A two-helix minibinder against an Aha1-like domain from Edaphobacter

A tryptophan in a surface loop was the most distinctive residue of this site, with an arginine-bearing loop, short stretches of strand and an alanine-rich helix face nearby. The target was an Edaphobacter protein containing an Activator of Hsp90 ATPase homologue 1/2-like C-terminal domain, and the binder had 65 residues. The structures and binding outcomes that follow were all predicted by computer, and none was measured.

Target sequence: MAAVVEQAEGKGLKLELTRVIKASRERVFDVWTRPEFVRQWFGGEVRPCSRAEADPRAGGTYLFEMTGTTGGSGTDVSTSRVTGRYVTVNPFDLLVFTWCGDWNPTEESLVTVALRDVDGGTEIKLTQERFATEASRDAHRNGWTGPLDKLVRFAETK

Starting binder: SERRRLRAILFDLLLRLFMELMRELEREFRRRRRRSGDEDDRRFSSIMGDLFWDFLDFMGRVFWR

The binder's first helix ran from the target's tryptophan, W103, to the target helix bearing A135 and A139. Its second helix reached W103 too, along with the target's R47 and the strand from S78 to S80. Each variant was made from the best design so far, the parent, and compared with it.

The first variant was S46Q/G60F, in the second helix, where the serine had grazed the target's E45 and the glycine had lain lightly against D102 and W103. It was computed to be unfavorable. F60 packed on both its target neighbors and Q46 brushed V46, but the binder's D50 lost its hydrogen bonds to the backbone of E45 and V46. The added bulk may have shifted the helix.

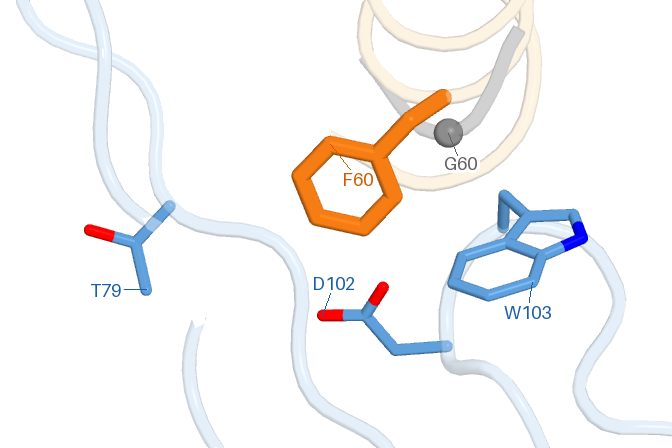
G60F beside the target's T79, D102 and W103, with the old side chain gray, the new one orange and target residues blue. Only one of the repeated predictions is pictured each time, with dashes for its possible hydrogen bonds; the description keeps to bonds found in a majority of the models.

D57L replaced a second-helix aspartate that formed a salt bridge with the target's R47 and hydrogen bonds with S78 and S80. The predicted loss was large. Leucine still leaned on R47, but could supply none of those polar bonds, and the binder's D50 again lost its backbone partners.

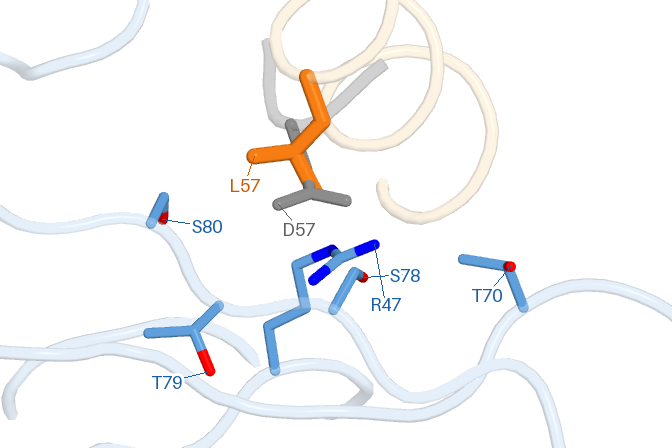
D57L with the target's R47, T70 and S78 to S80.

D57F put an aromatic ring in place of the same salt-bridging aspartate. This was predicted to be very damaging. The ring packed on R47 and S80, while the binder's R61 came away from T70 and S78. In this parent, packing apparently could not pay for the missing polar bonds.

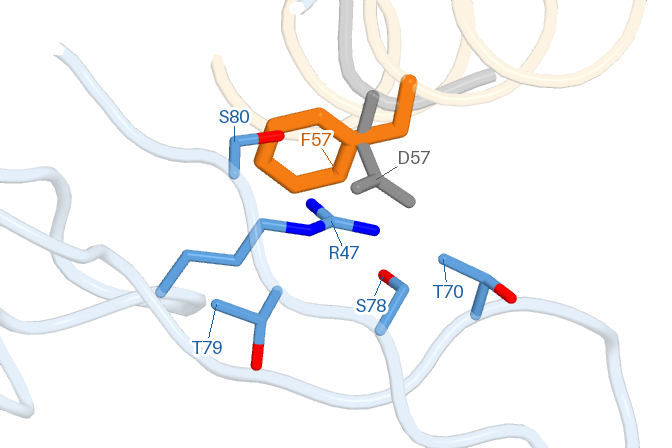
D57F among the target's R47, T70 and S78 to S80.

F11Y/D57F combined that swap with one in the first helix, where F11 had rested on the target's W103 and N104. The pair was computed to be favorable and became the parent. Y11 kept the packing and added a hydrogen bond to the backbone of W103, while F57 lay on R47, S78 and T79. Since D57F alone had been a large predicted loss, the tyrosine made the difference, plausibly by anchoring the loop through its hydroxyl. F11Y was never tried alone, so whether F57 helped remained open.

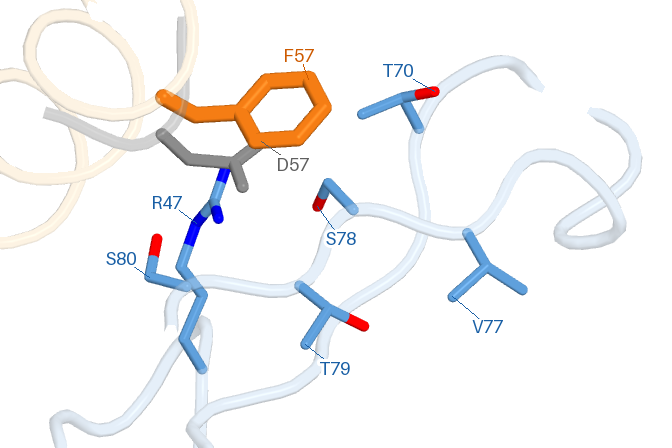
D57F, in the F11Y/D57F variant, near the target's R47, T70 and V77 to S80.

M19Y/R23H altered the first helix where it met the target helix, the methionine touching A139 and N142 and the arginine pairing with D138. A large predicted loss followed, and the binder could not be placed with confidence. Histidine is shorter than arginine and mostly uncharged, and tyrosine is stiffer than methionine, so either could have been responsible.

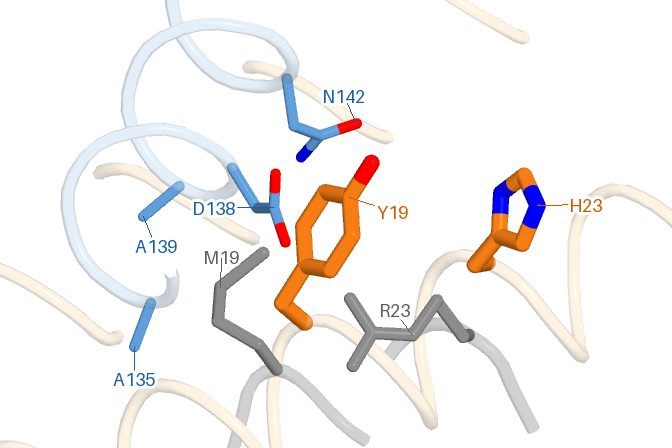
M19Y/R23H facing the target's A135, D138, A139 and N142.

R16Y/G60V changed an arginine that had packed on the target's A135 and the glycine beside D102 and W103. It was computed to be strongly unfavorable. No reliable binding arrangement emerged, leaving no contacts from which to apportion the cost.

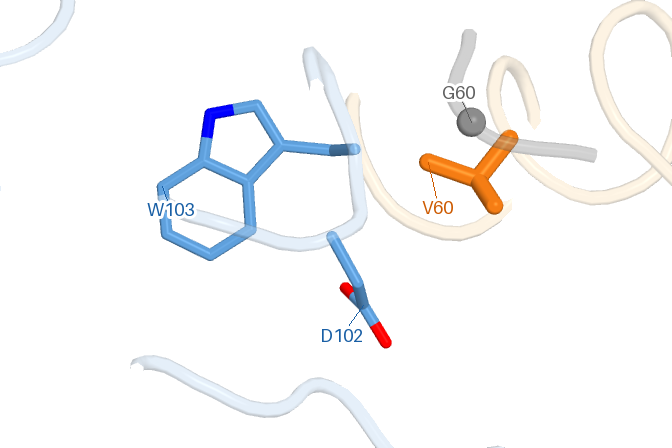
G60V next to the target's D102 and W103.

F52I/F57I exchanged two rings on the second helix, one lying on the target's A139, N142 and G143, the other on R47, S78 and T79. The result was a predicted loss. I52 no longer reached G143, and I57 touched R47 and S80 instead of S78 and T79. The smaller, branched side chains may have covered the surface less well.

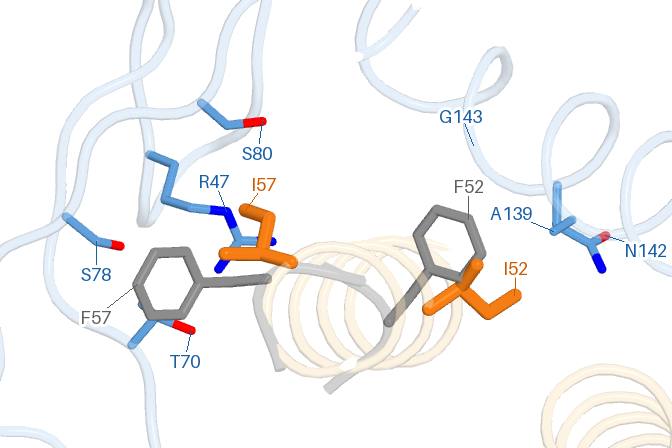
F52I/F57I with the target's R47, T70, S78, S80, A139, N142 and G143.

Y11E/M59R placed charges at two positions by the target's W103, replacing the tyrosine bonded to its backbone and a methionine that only skimmed it. This was predicted to be severely damaging, and the binder's position became uncertain. Glutamate lacks both the ring and the hydrogen-bond donor of tyrosine, a likely cause, though the arginine may have contributed.

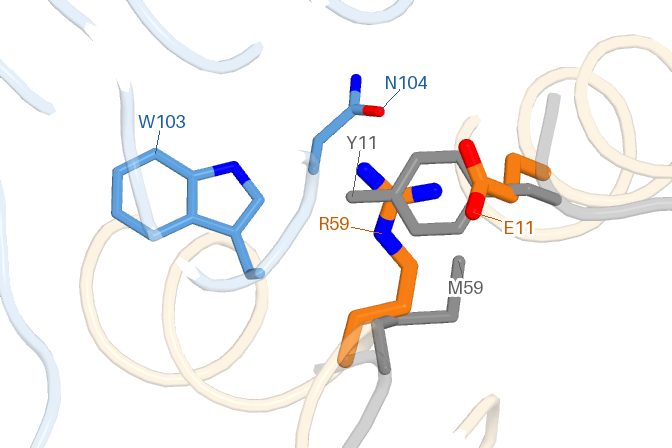
Y11E/M59R around the target's W103 and N104.

F52I came next on its own, removing the ring over the target's A139, N142 and G143. It was predicted to be tolerated, with essentially no change, and the parent stayed. Isoleucine held on to A139 and N142, suggesting that hydrophobic bulk sufficed here. That pointed to F57I as the probable cost in the earlier pair.

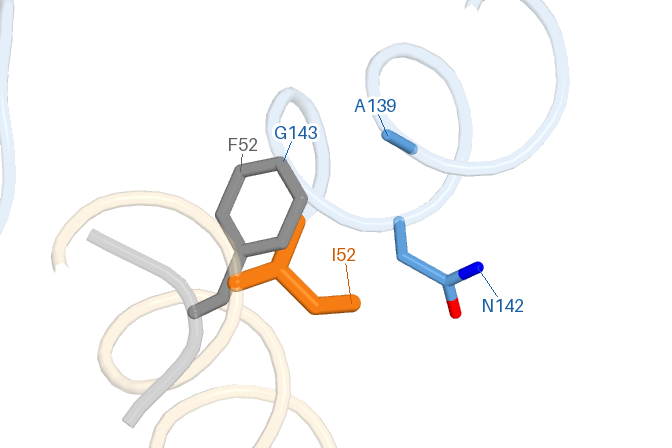
F52I over the target's A139, N142 and G143.

L56V shortened a second-helix leucine that packed on the target's W103. This small swap was computed to be highly unfavorable. Valine still touched the tryptophan, but the binder's Y11 stopped packing on it, and M19 and W64 lost contact with N142 and N104, respectively. The leucine's reach probably helped seat both helices.

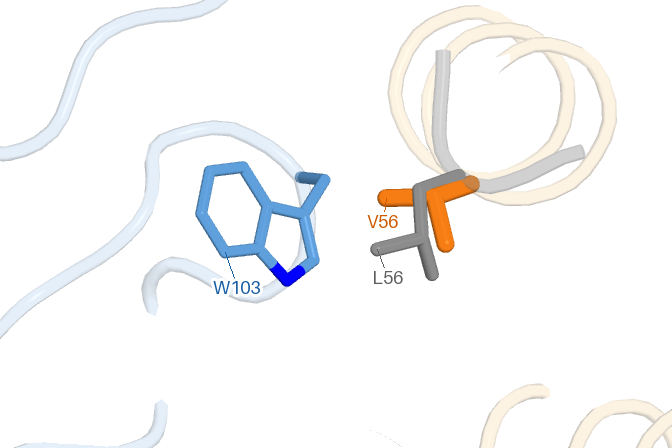
L56V against the target's W103.

Y11E/L56M changed two of the side chains lying on the target's W103, including the one bonded to its backbone. The predicted loss was large, with no dependable placement of the binder. Y11E had now appeared in two such losses, which made it suspect, but the methionine's share was unknown.

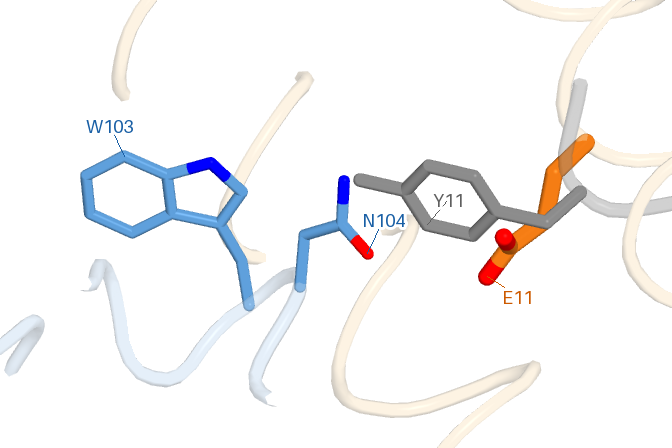
Y11E near the target's W103 and N104.

F57P/W64F replaced the ring on the target's R47, S78 and T79, and a tryptophan near the binder's end that hydrogen-bonded to the W103 backbone and packed on N104, P105 and T106. It was predicted to be badly damaging. P57 touched only R47, while F64 packed on W103, N104 and P105. Proline has no amide hydrogen for a helical hydrogen bond and may have distorted the helix, although this pair could not separate the two swaps.

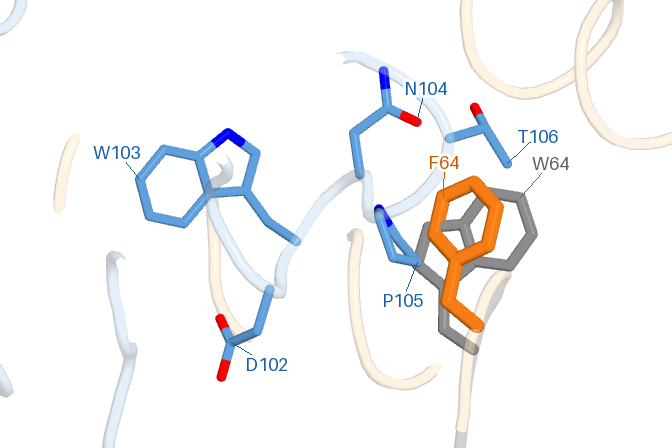
W64F, in the F57P/W64F variant, along the target's D102 to T106.

G60V, now alone, added a side chain where glycine just met the target's D102 and W103. It was computed to be very unfavorable and gave no trustworthy complex, enough by itself to account for R16Y/G60V. Space here seemed tight. Phenylalanine had at least been accommodated in the starting design, so valine's branching close to the backbone may have been especially awkward.

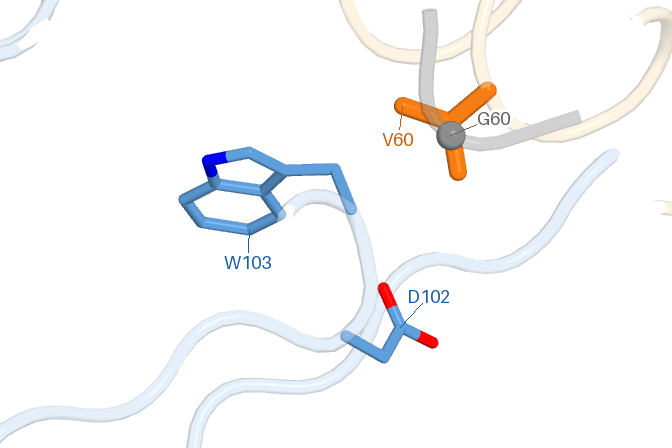
G60V with the target's D102 and W103.

Y11R/M59I again changed the tyrosine on the target's W103 and N104 and the methionine at the edge of W103. This brought a large predicted loss and left the binding mode unresolved. Every variant with a charge at position 11 had fared this way, consistent with a need for the ring, though each carried a second swap.

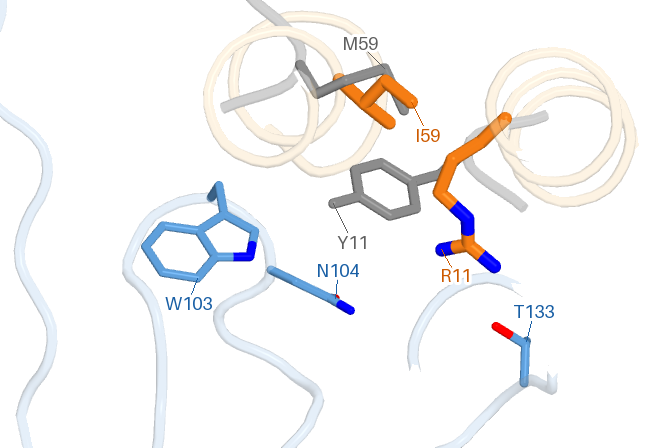
Y11R/M59I near the target's W103, N104 and T133.

D12G/F57I removed a first-helix aspartate hydrogen-bonded to the target's T133, together with the ring on R47, S78 and T79. It was predicted to be heavily damaging, and no convincing complex formed. F57I had earlier accompanied a milder loss, so the glycine probably added to the cost, by giving up the hydrogen bond or loosening the helix.

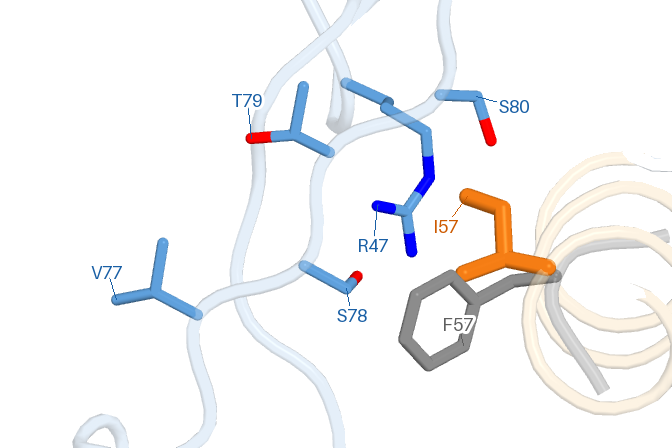
F57I beside the target's R47 and V77 to S80.

W64F alone shrank the ring that lay along the target's N104 to T106 and hydrogen-bonded to the W103 backbone. It was predicted to be advantageous and became the new parent. F64 gave up that bond but packed on the whole stretch from W103 to T106. Elsewhere, the binder's D54 gained contact with T70 and a hydrogen bond to the G71 backbone, while R65 lost its salt bridge with D102. The smaller ring seemed to fit the loop better, and proline now looked responsible for the F57P/W64F result.

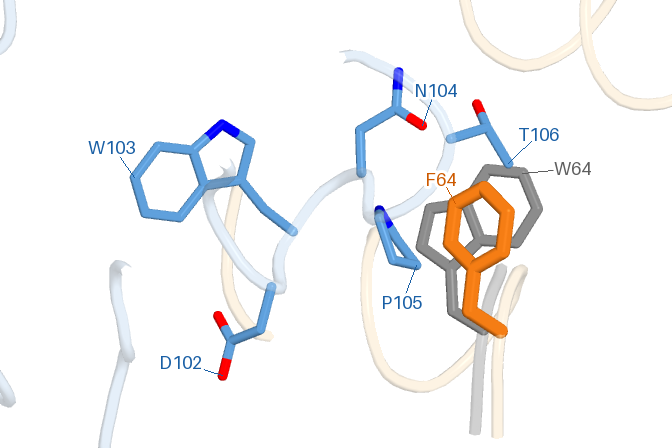
W64F against the target's loop from D102 to T106.

R34P/W53M changed a binder loop arginine with no lasting target contact and a second-helix tryptophan that touched the target's R47, M66, W103 and G143. The outcome was a large predicted loss. P34 also stayed clear of the target, and M53 retained only M66. Losing a broad ring that bridged several parts of the site was the likelier cause, though the proline could have disturbed the binder's turn.

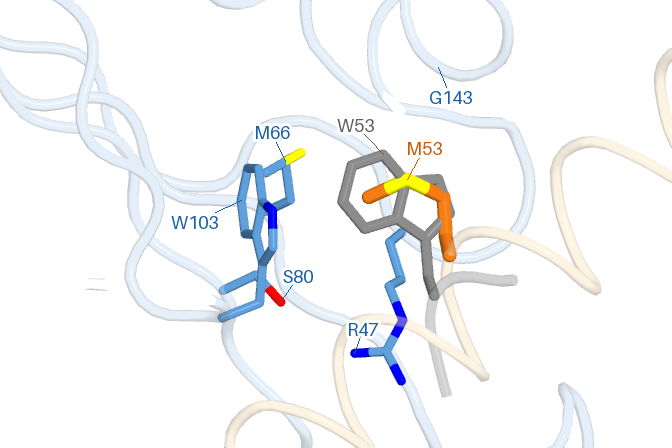
W53M among the target's R47, M66, S80, W103 and G143.

The best design overall carried F11Y/D57F/W64F. It had a confidently modelled interface and a large predicted gain in binding over the start.

Final binder: SERRRLRAILYDLLLRLFMELMRELEREFRRRRRRSGDEDDRRFSSIMGDLFWDFLFFMGRVFFR

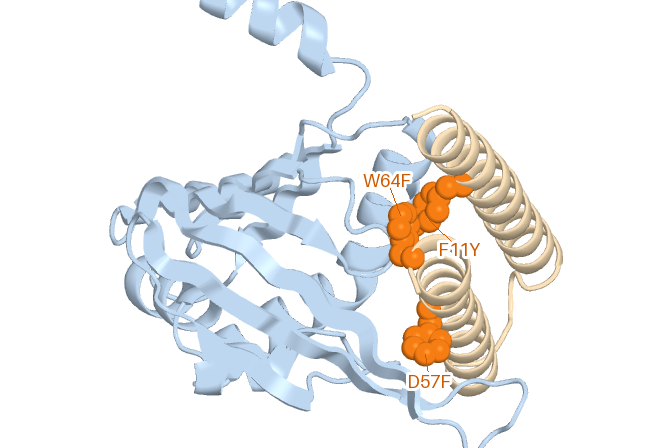
The whole final complex, with the target pale blue, the binder pale orange and the side chains that differ from the start as orange spheres.

What the predictions favored was a close-fitting, largely aromatic shell around the target's W103. On the binder, that meant tyrosine at 11 for packing and a backbone hydrogen bond, leucine at 56, a broad tryptophan at 53, phenylalanine at 64 and room left by glycine at 60. Against the target helix, position 52 accepted phenylalanine or isoleucine, while L15, M19 and the polar contacts from D12 to T133 and R23 to D138 were retained, though not tested singly. Position 57 depended on context, with aspartate preferred in the starting design and phenylalanine workable alongside Y11. The predictions argued against valine at 56 or 60 and, less directly, against charge at 11, isoleucine or proline at 57, and methionine at 53.